Student: The target is cytidine deaminase: YMQQEVVLLVTRLGSPLFSGCNIENACYPLSVCAERTAIQKAISEGYKEFRAIAIASDLQDDFISPCGACRQVMREFGTDWAVYMTKLDGTYVVRTVRELLPESFGPEDLQK

The starting nanobody, numbered sequentially along its chain, is: EVQLVESGGGLVQAGGSLRLSCVASGITIENRFLAWYRQPPGNERDWVATIWPDGTVYADSVKGRFTVSRDNAKNTLYLQMNSLEPEDTATYYCWDFSRNIWGQGTLVTVSS

All structures and binding changes here come from a model's predictions for each variant, not from measurements.

What does the replacement F97L in the binder's CDR3 do?

Tutor: Predicted affinity stays about the same, so we keep the starting design. Phe97 lies against a largely hydrophobic strand surface made of the target's Val6, Val7, Leu8, Ala54, Ile55 and Ala56. Leucine loses Val7 and Ile55 but holds the rest, while the binder's Trp95 settles against target Leu8. A branched hydrophobic side chain seems able to stand in for the ring.

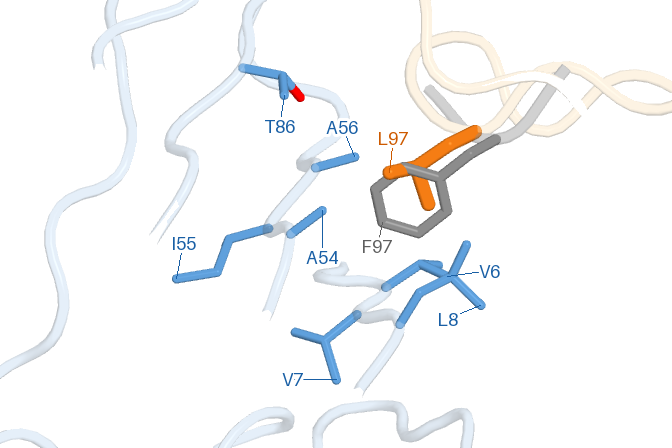
F97L beside target Val6, Leu8, Ala54 and Ala56, with the old side chain gray, the new one orange and the target's residues blue. Only one of the repeated predictions is pictured each time, with dashes for its possible hydrogen bonds; only those that persist from model to model count as bonds in the text.

Student: What about W95K together with F97E, both in CDR3?

Tutor: Predicted affinity decreases, and the model cannot place this mutant reliably. Trp95 only grazes target Leu8, while Phe97 covers the hydrophobic patch. Putting charges against that surface probably costs hydration with nothing to repay it, though we cannot divide the blame between the replacements.

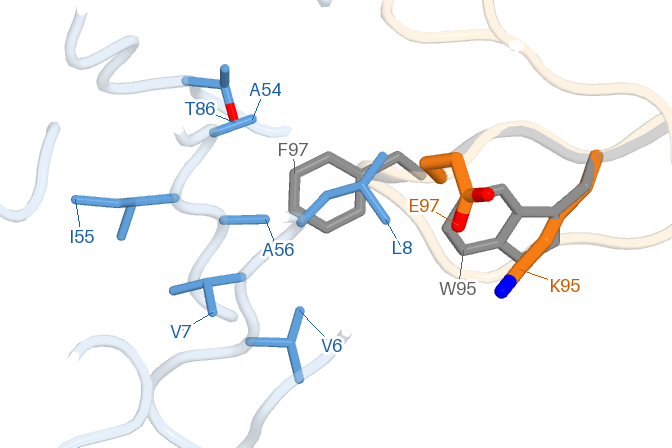
W95K and F97E laid onto the earlier design's pose, near target Val6, Leu8 and Ala54.

Student: And E30S, in CDR1?

Tutor: There is no real change in predicted affinity, and Glu30 stays. Neither side chain makes a lasting contact with the target. A hydrogen bond from the backbone of binder Thr56 to target Arg51 disappears, apparently at little cost.

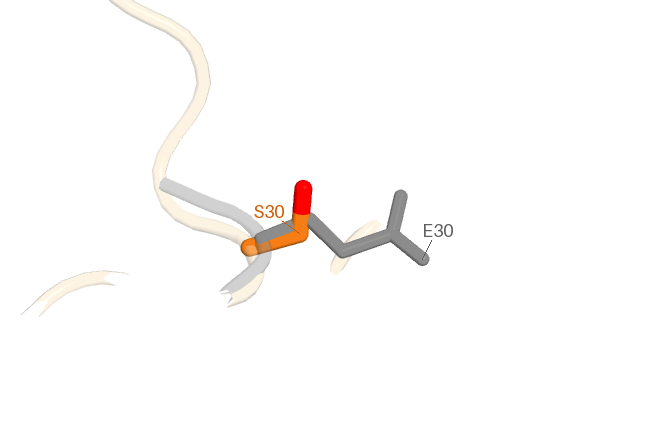
E30S, with no target residue close enough to be drawn.

Student: How does the mutant with F33V in CDR1 and F97M in CDR3 fare?

Tutor: Its predicted affinity decreases, and its position on the target becomes uncertain. Phe33 normally rests on the target's Ala54 and Tyr84, next to the patch under Phe97. Both new side chains are hydrophobic, but losing both rings may leave this surface poorly covered. The pair does not reveal which loss matters more.

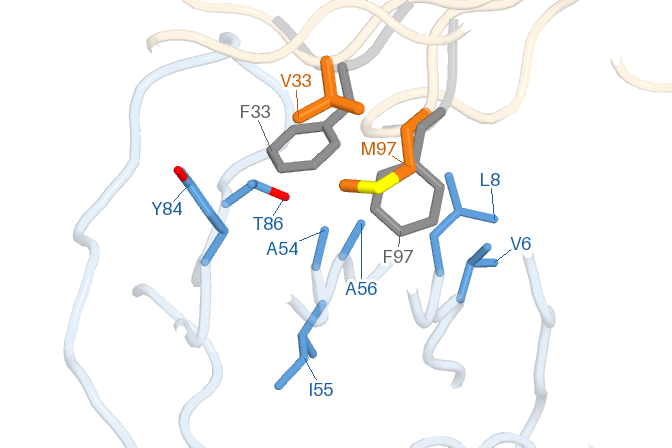
F33V and F97M near target Leu8, Ala54 and Tyr84.

Student: What happens with Y58H, in CDR2?

Tutor: Predicted affinity is essentially unchanged, so the starting design remains the best design so far. Tyr58 just brushes the target's loop at Ser15, and histidine brushes Gly14 and Ser15. Such glancing contact probably contributes little with either ring.

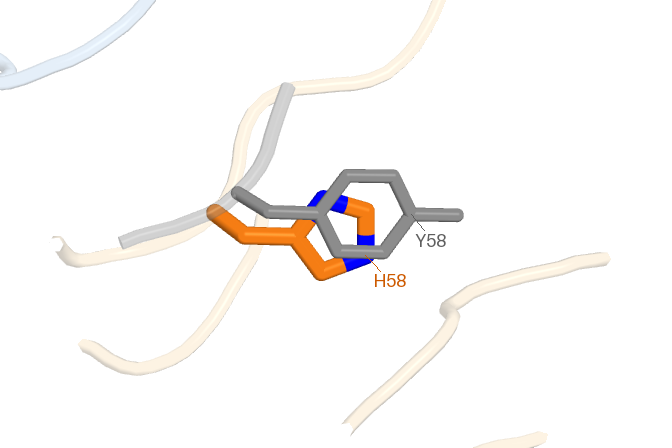
Y58H, with no target residue near enough to appear.

Student: Suppose we combine N31S in CDR1 with W52F in CDR2?

Tutor: Predicted affinity increases, making this the best design so far. Asn31 leans on target Tyr92, whereas serine only skims Gly90 and Tyr92. Trp52 touches the target's Val10, Arg51 and Tyr84, and phenylalanine keeps just Tyr84. Meanwhile, binder Asp54 trades its hydrogen bond to Tyr84 for a salt bridge with Arg51, and binder Thr56 loses its bond to that arginine. The smaller ring may let the charges pair up, but neither replacement can be credited alone.

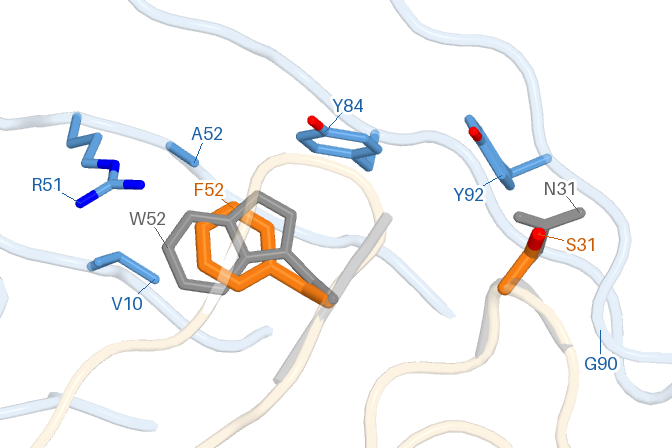
N31S and W52F among target Val10, Arg51, Tyr84 and Tyr92.

Student: With those carried forward, what does D54Y do in CDR2?

Tutor: It brings a large decrease in predicted affinity, with no dependable binding arrangement. Tyrosine cannot form the salt bridge that Asp54 makes with target Arg51, and it is much bulkier. Either the lost charge or crowding could be responsible.

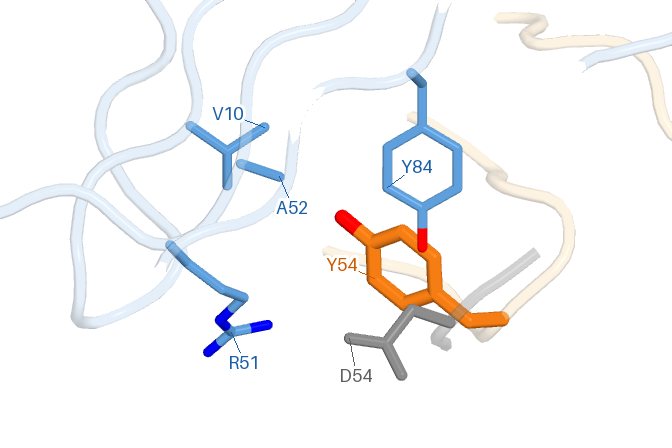
D54Y near target Arg51 and Tyr84.

Student: And F52G, in the same loop?

Tutor: Predicted affinity decreases sharply, and the model no longer settles on a complex. Phe52 rests against target Tyr84, and glycine has no side chain to offer in its place. It may also loosen the loop. Tryptophan and phenylalanine both support an interface here, which suggests that the position needs a ring's bulk.

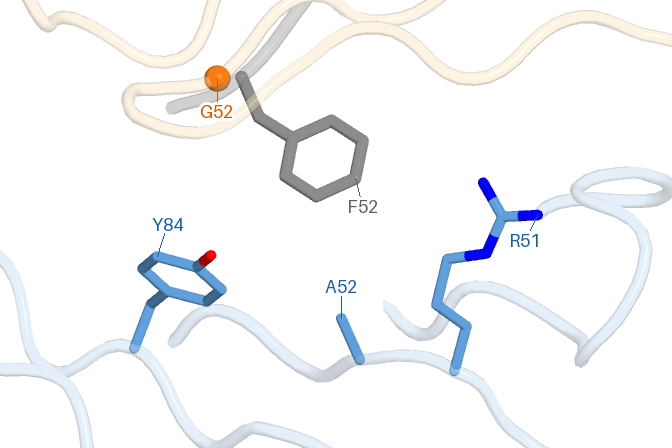
F52G beside target Arg51, Ala52 and Tyr84.

Student: What comes of R32G, in CDR1?

Tutor: A decrease in predicted affinity. Arg32 hydrogen-bonds to the backbone of the target's Leu88 and Asp89 and lies against Gly90. Glycine retains only a faint touch on Gly90. Arginine's reach and hydrogen-bond donors seem well suited to the exposed carbonyls of this loop, so we keep it.

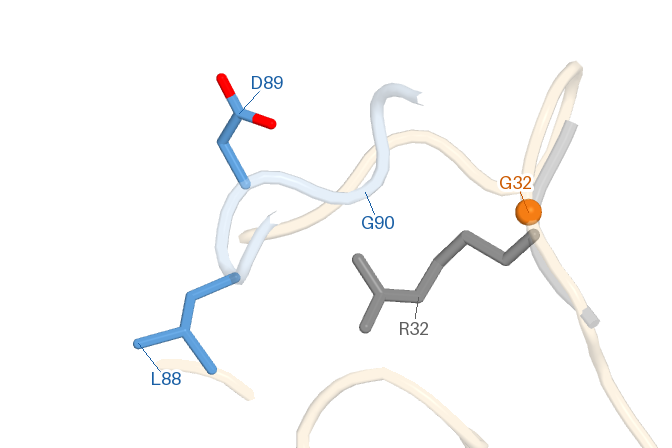
R32G next to target Leu88, Asp89 and Gly90.

Student: How about F97G, back in CDR3?

Tutor: Predicted affinity decreases steeply, and no reliable placement emerges. Glycine removes the ring that covers the target's patch around Val6, Leu8 and Ala54. Since leucine is tolerated in the starting design, the likely problem is the loss of hydrophobic bulk, perhaps with added loop flexibility.

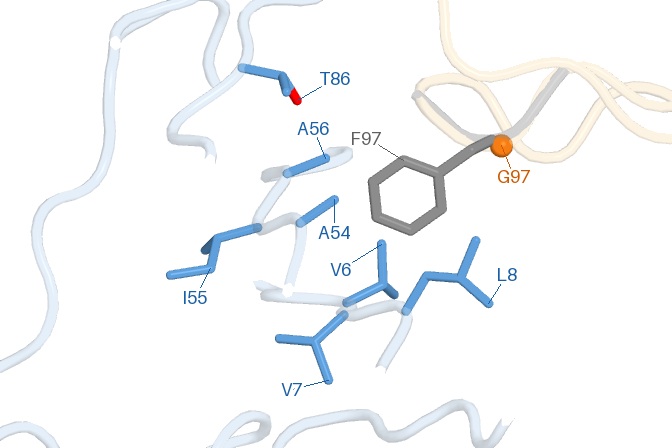
F97G laid onto the earlier design's pose, facing target Val6, Leu8, Ala54 and Ala56.

Student: What does F33W do in CDR1?

Tutor: Predicted affinity increases, and this mutant becomes the best design so far. Tryptophan keeps phenylalanine's contacts with the target's Ala54 and Tyr84 and extends to Leu8 and Val10. The larger ring probably buries hydrophobic surface that the smaller one leaves open. As this is a single replacement, the gain belongs to position 33.

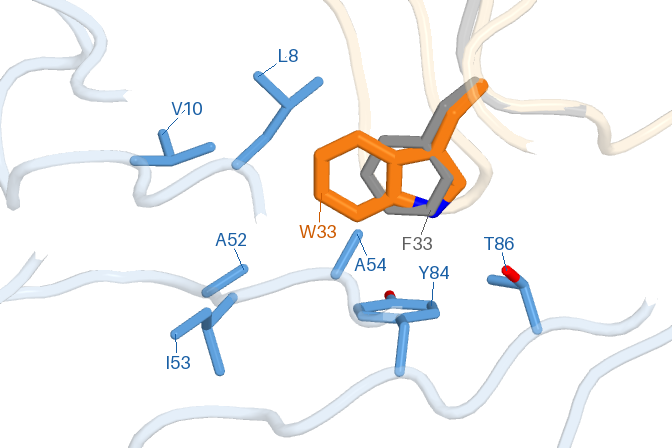
F33W against target Leu8, Val10, Ala54 and Tyr84.

Student: Keeping Trp33, what about D54S in CDR2?

Tutor: Predicted affinity holds roughly level, so Asp54 stays. In this design it meets target Arg51 through both a salt bridge and a hydrogen bond from its own backbone. Serine gives those up and hydrogen-bonds to target Tyr84 instead. The charge therefore looks dispensable when a small polar group finds another partner, which makes bulk the likelier trouble with tyrosine.

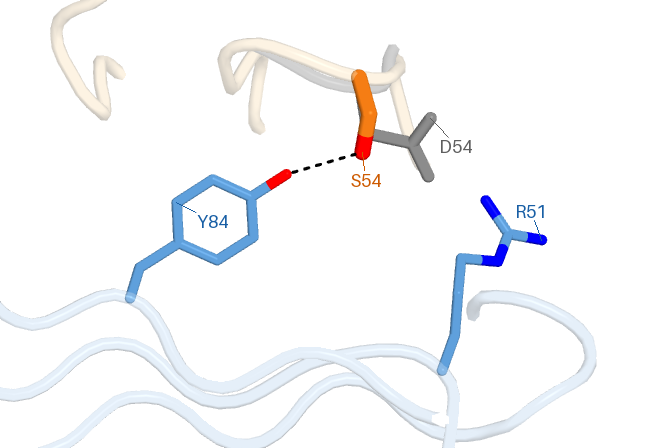
D54S with target Arg51 and Tyr84.

Student: And R32M in CDR1 combined with T50S in CDR2?

Tutor: The decrease in predicted affinity is large, and the model is unsure where the binder sits. Methionine cannot reproduce Arg32's hydrogen bonds to the backbone of target Leu88 and Asp89. That fits the decrease with R32G, but this one is greater. Thr50 has only a slight contact with target Leu17, yet it could help support the binder's own structure, so we cannot blame methionine alone.

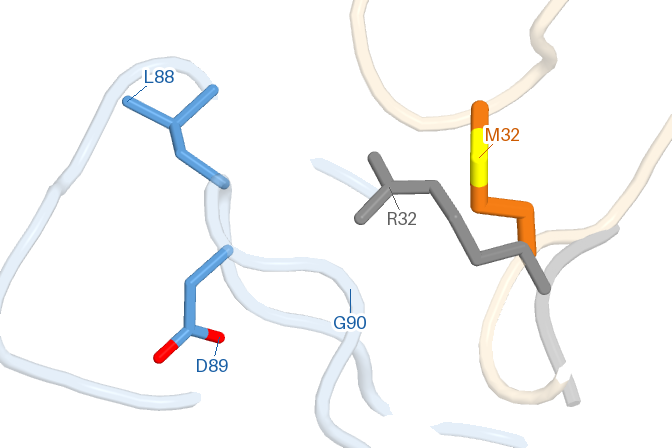
R32M near target Leu88, Asp89 and Gly90.

Student: What does F97M do by itself?

Tutor: Predicted affinity decreases. Methionine keeps the target's Leu8 and Ala54 and reaches Thr86, but loses Val6, Val7, Ile55 and Ala56. The binder's Trp95 picks up Val6, evidently without making up the difference. Leucine holds Val6 and Ala56, albeit in the starting design, so shape seems to matter as well as hydrophobicity. A thin, flexible chain may cover this patch less well.

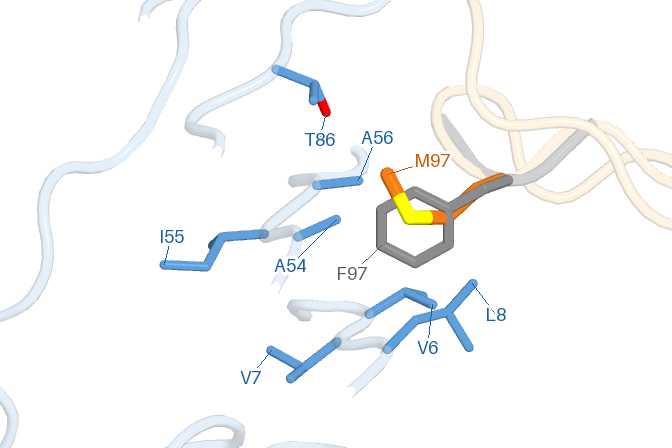
F97M by target Val6, Leu8, Ala54, Ala56 and Thr86.

Student: How does V57T, in CDR2, turn out?

Tutor: Predicted affinity increases, and we carry Thr57 forward in the best design so far. Valine touches the target's Val10 and Gly14, while threonine keeps only Gly14. The binder's framework residue Trp47 gains contact with target Pro16. A similarly sized but more polar side chain may suit the edge of this loop, though the contacts do not clearly explain the gain.

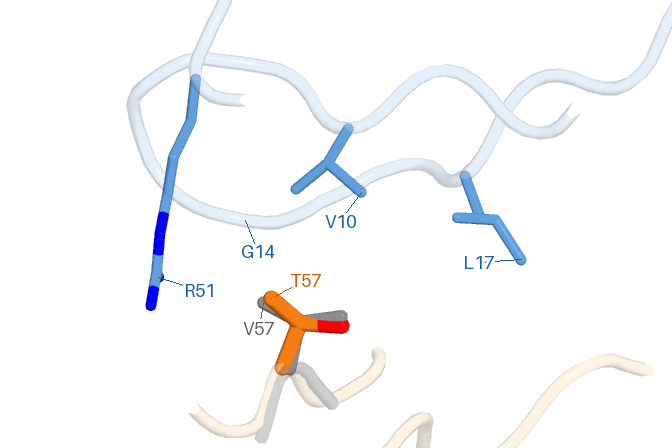
V57T near target Val10, Gly14 and Leu17.

Student: And P53S with D54V, both in CDR2?

Tutor: Predicted affinity decreases greatly, leaving no trustworthy complex. Pro53 nestles against the target's Tyr84 and Tyr92, and Asp54 now holds target Arg51 through a hydrogen bond from its own backbone. Serine removes proline's rigidity and nonpolar ring, while valine puts a branched hydrophobic group where small polar ones are tolerated. Either could disturb the turn, and their effects cannot be separated.

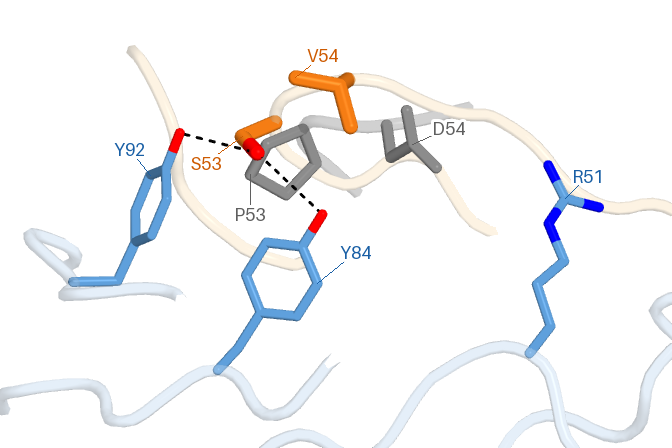
P53S and D54V near target Arg51, Tyr84 and Tyr92.

Student: Which design comes out best overall?

Tutor: The one carrying N31S, F33W, W52F and V57T. Its predicted affinity is far higher than the starting design's, and its interface is modelled with confidence.

Its sequence is: EVQLVESGGGLVQAGGSLRLSCVASGITIESRWLAWYRQPPGNERDWVATIFPDGTTYADSVKGRFTVSRDNAKNTLYLQMNSLEPEDTATYYCWDFSRNIWGQGTLVTVSS

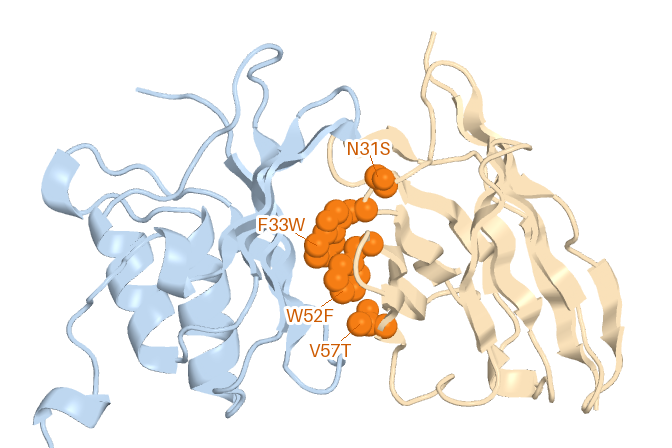
The whole final complex, with the target pale blue, the binder pale orange and the side chains that differ from the start as orange spheres.

Student: So what does this target want from a binder?

Tutor: The predictions favor broad hydrophobic side chains over its strands. Binder Phe97 covers the patch around Val6, Leu8 and Ala56, with leucine a plausible substitute. Binder Trp33 spans Leu8, Val10, Ala52, Ala54 and Tyr84. A ring at binder position 52 meets Tyr84 too, and Pro53 sits against Tyr84 and Tyr92.

Around that core, they favor polar partners. Binder Arg32 bonds to the backbone of the target's Leu88 and Asp89, position 54 suits a small polar residue near Arg51 and Tyr84, and threonine is preferred to valine at 57. The binder's Ser98 and Arg99 bond to target Thr86 and Leu88, and its Trp47 rests on the loop from Ser15 to Leu17, though none of these is varied. Binder positions 30 and 58 appear tolerant.

The predictions argue against glycine at binder positions 32, 52 or 97, methionine at 97 and a bulky ring at 54. On the evidence of a paired replacement, they also discourage charges facing the hydrophobic patch.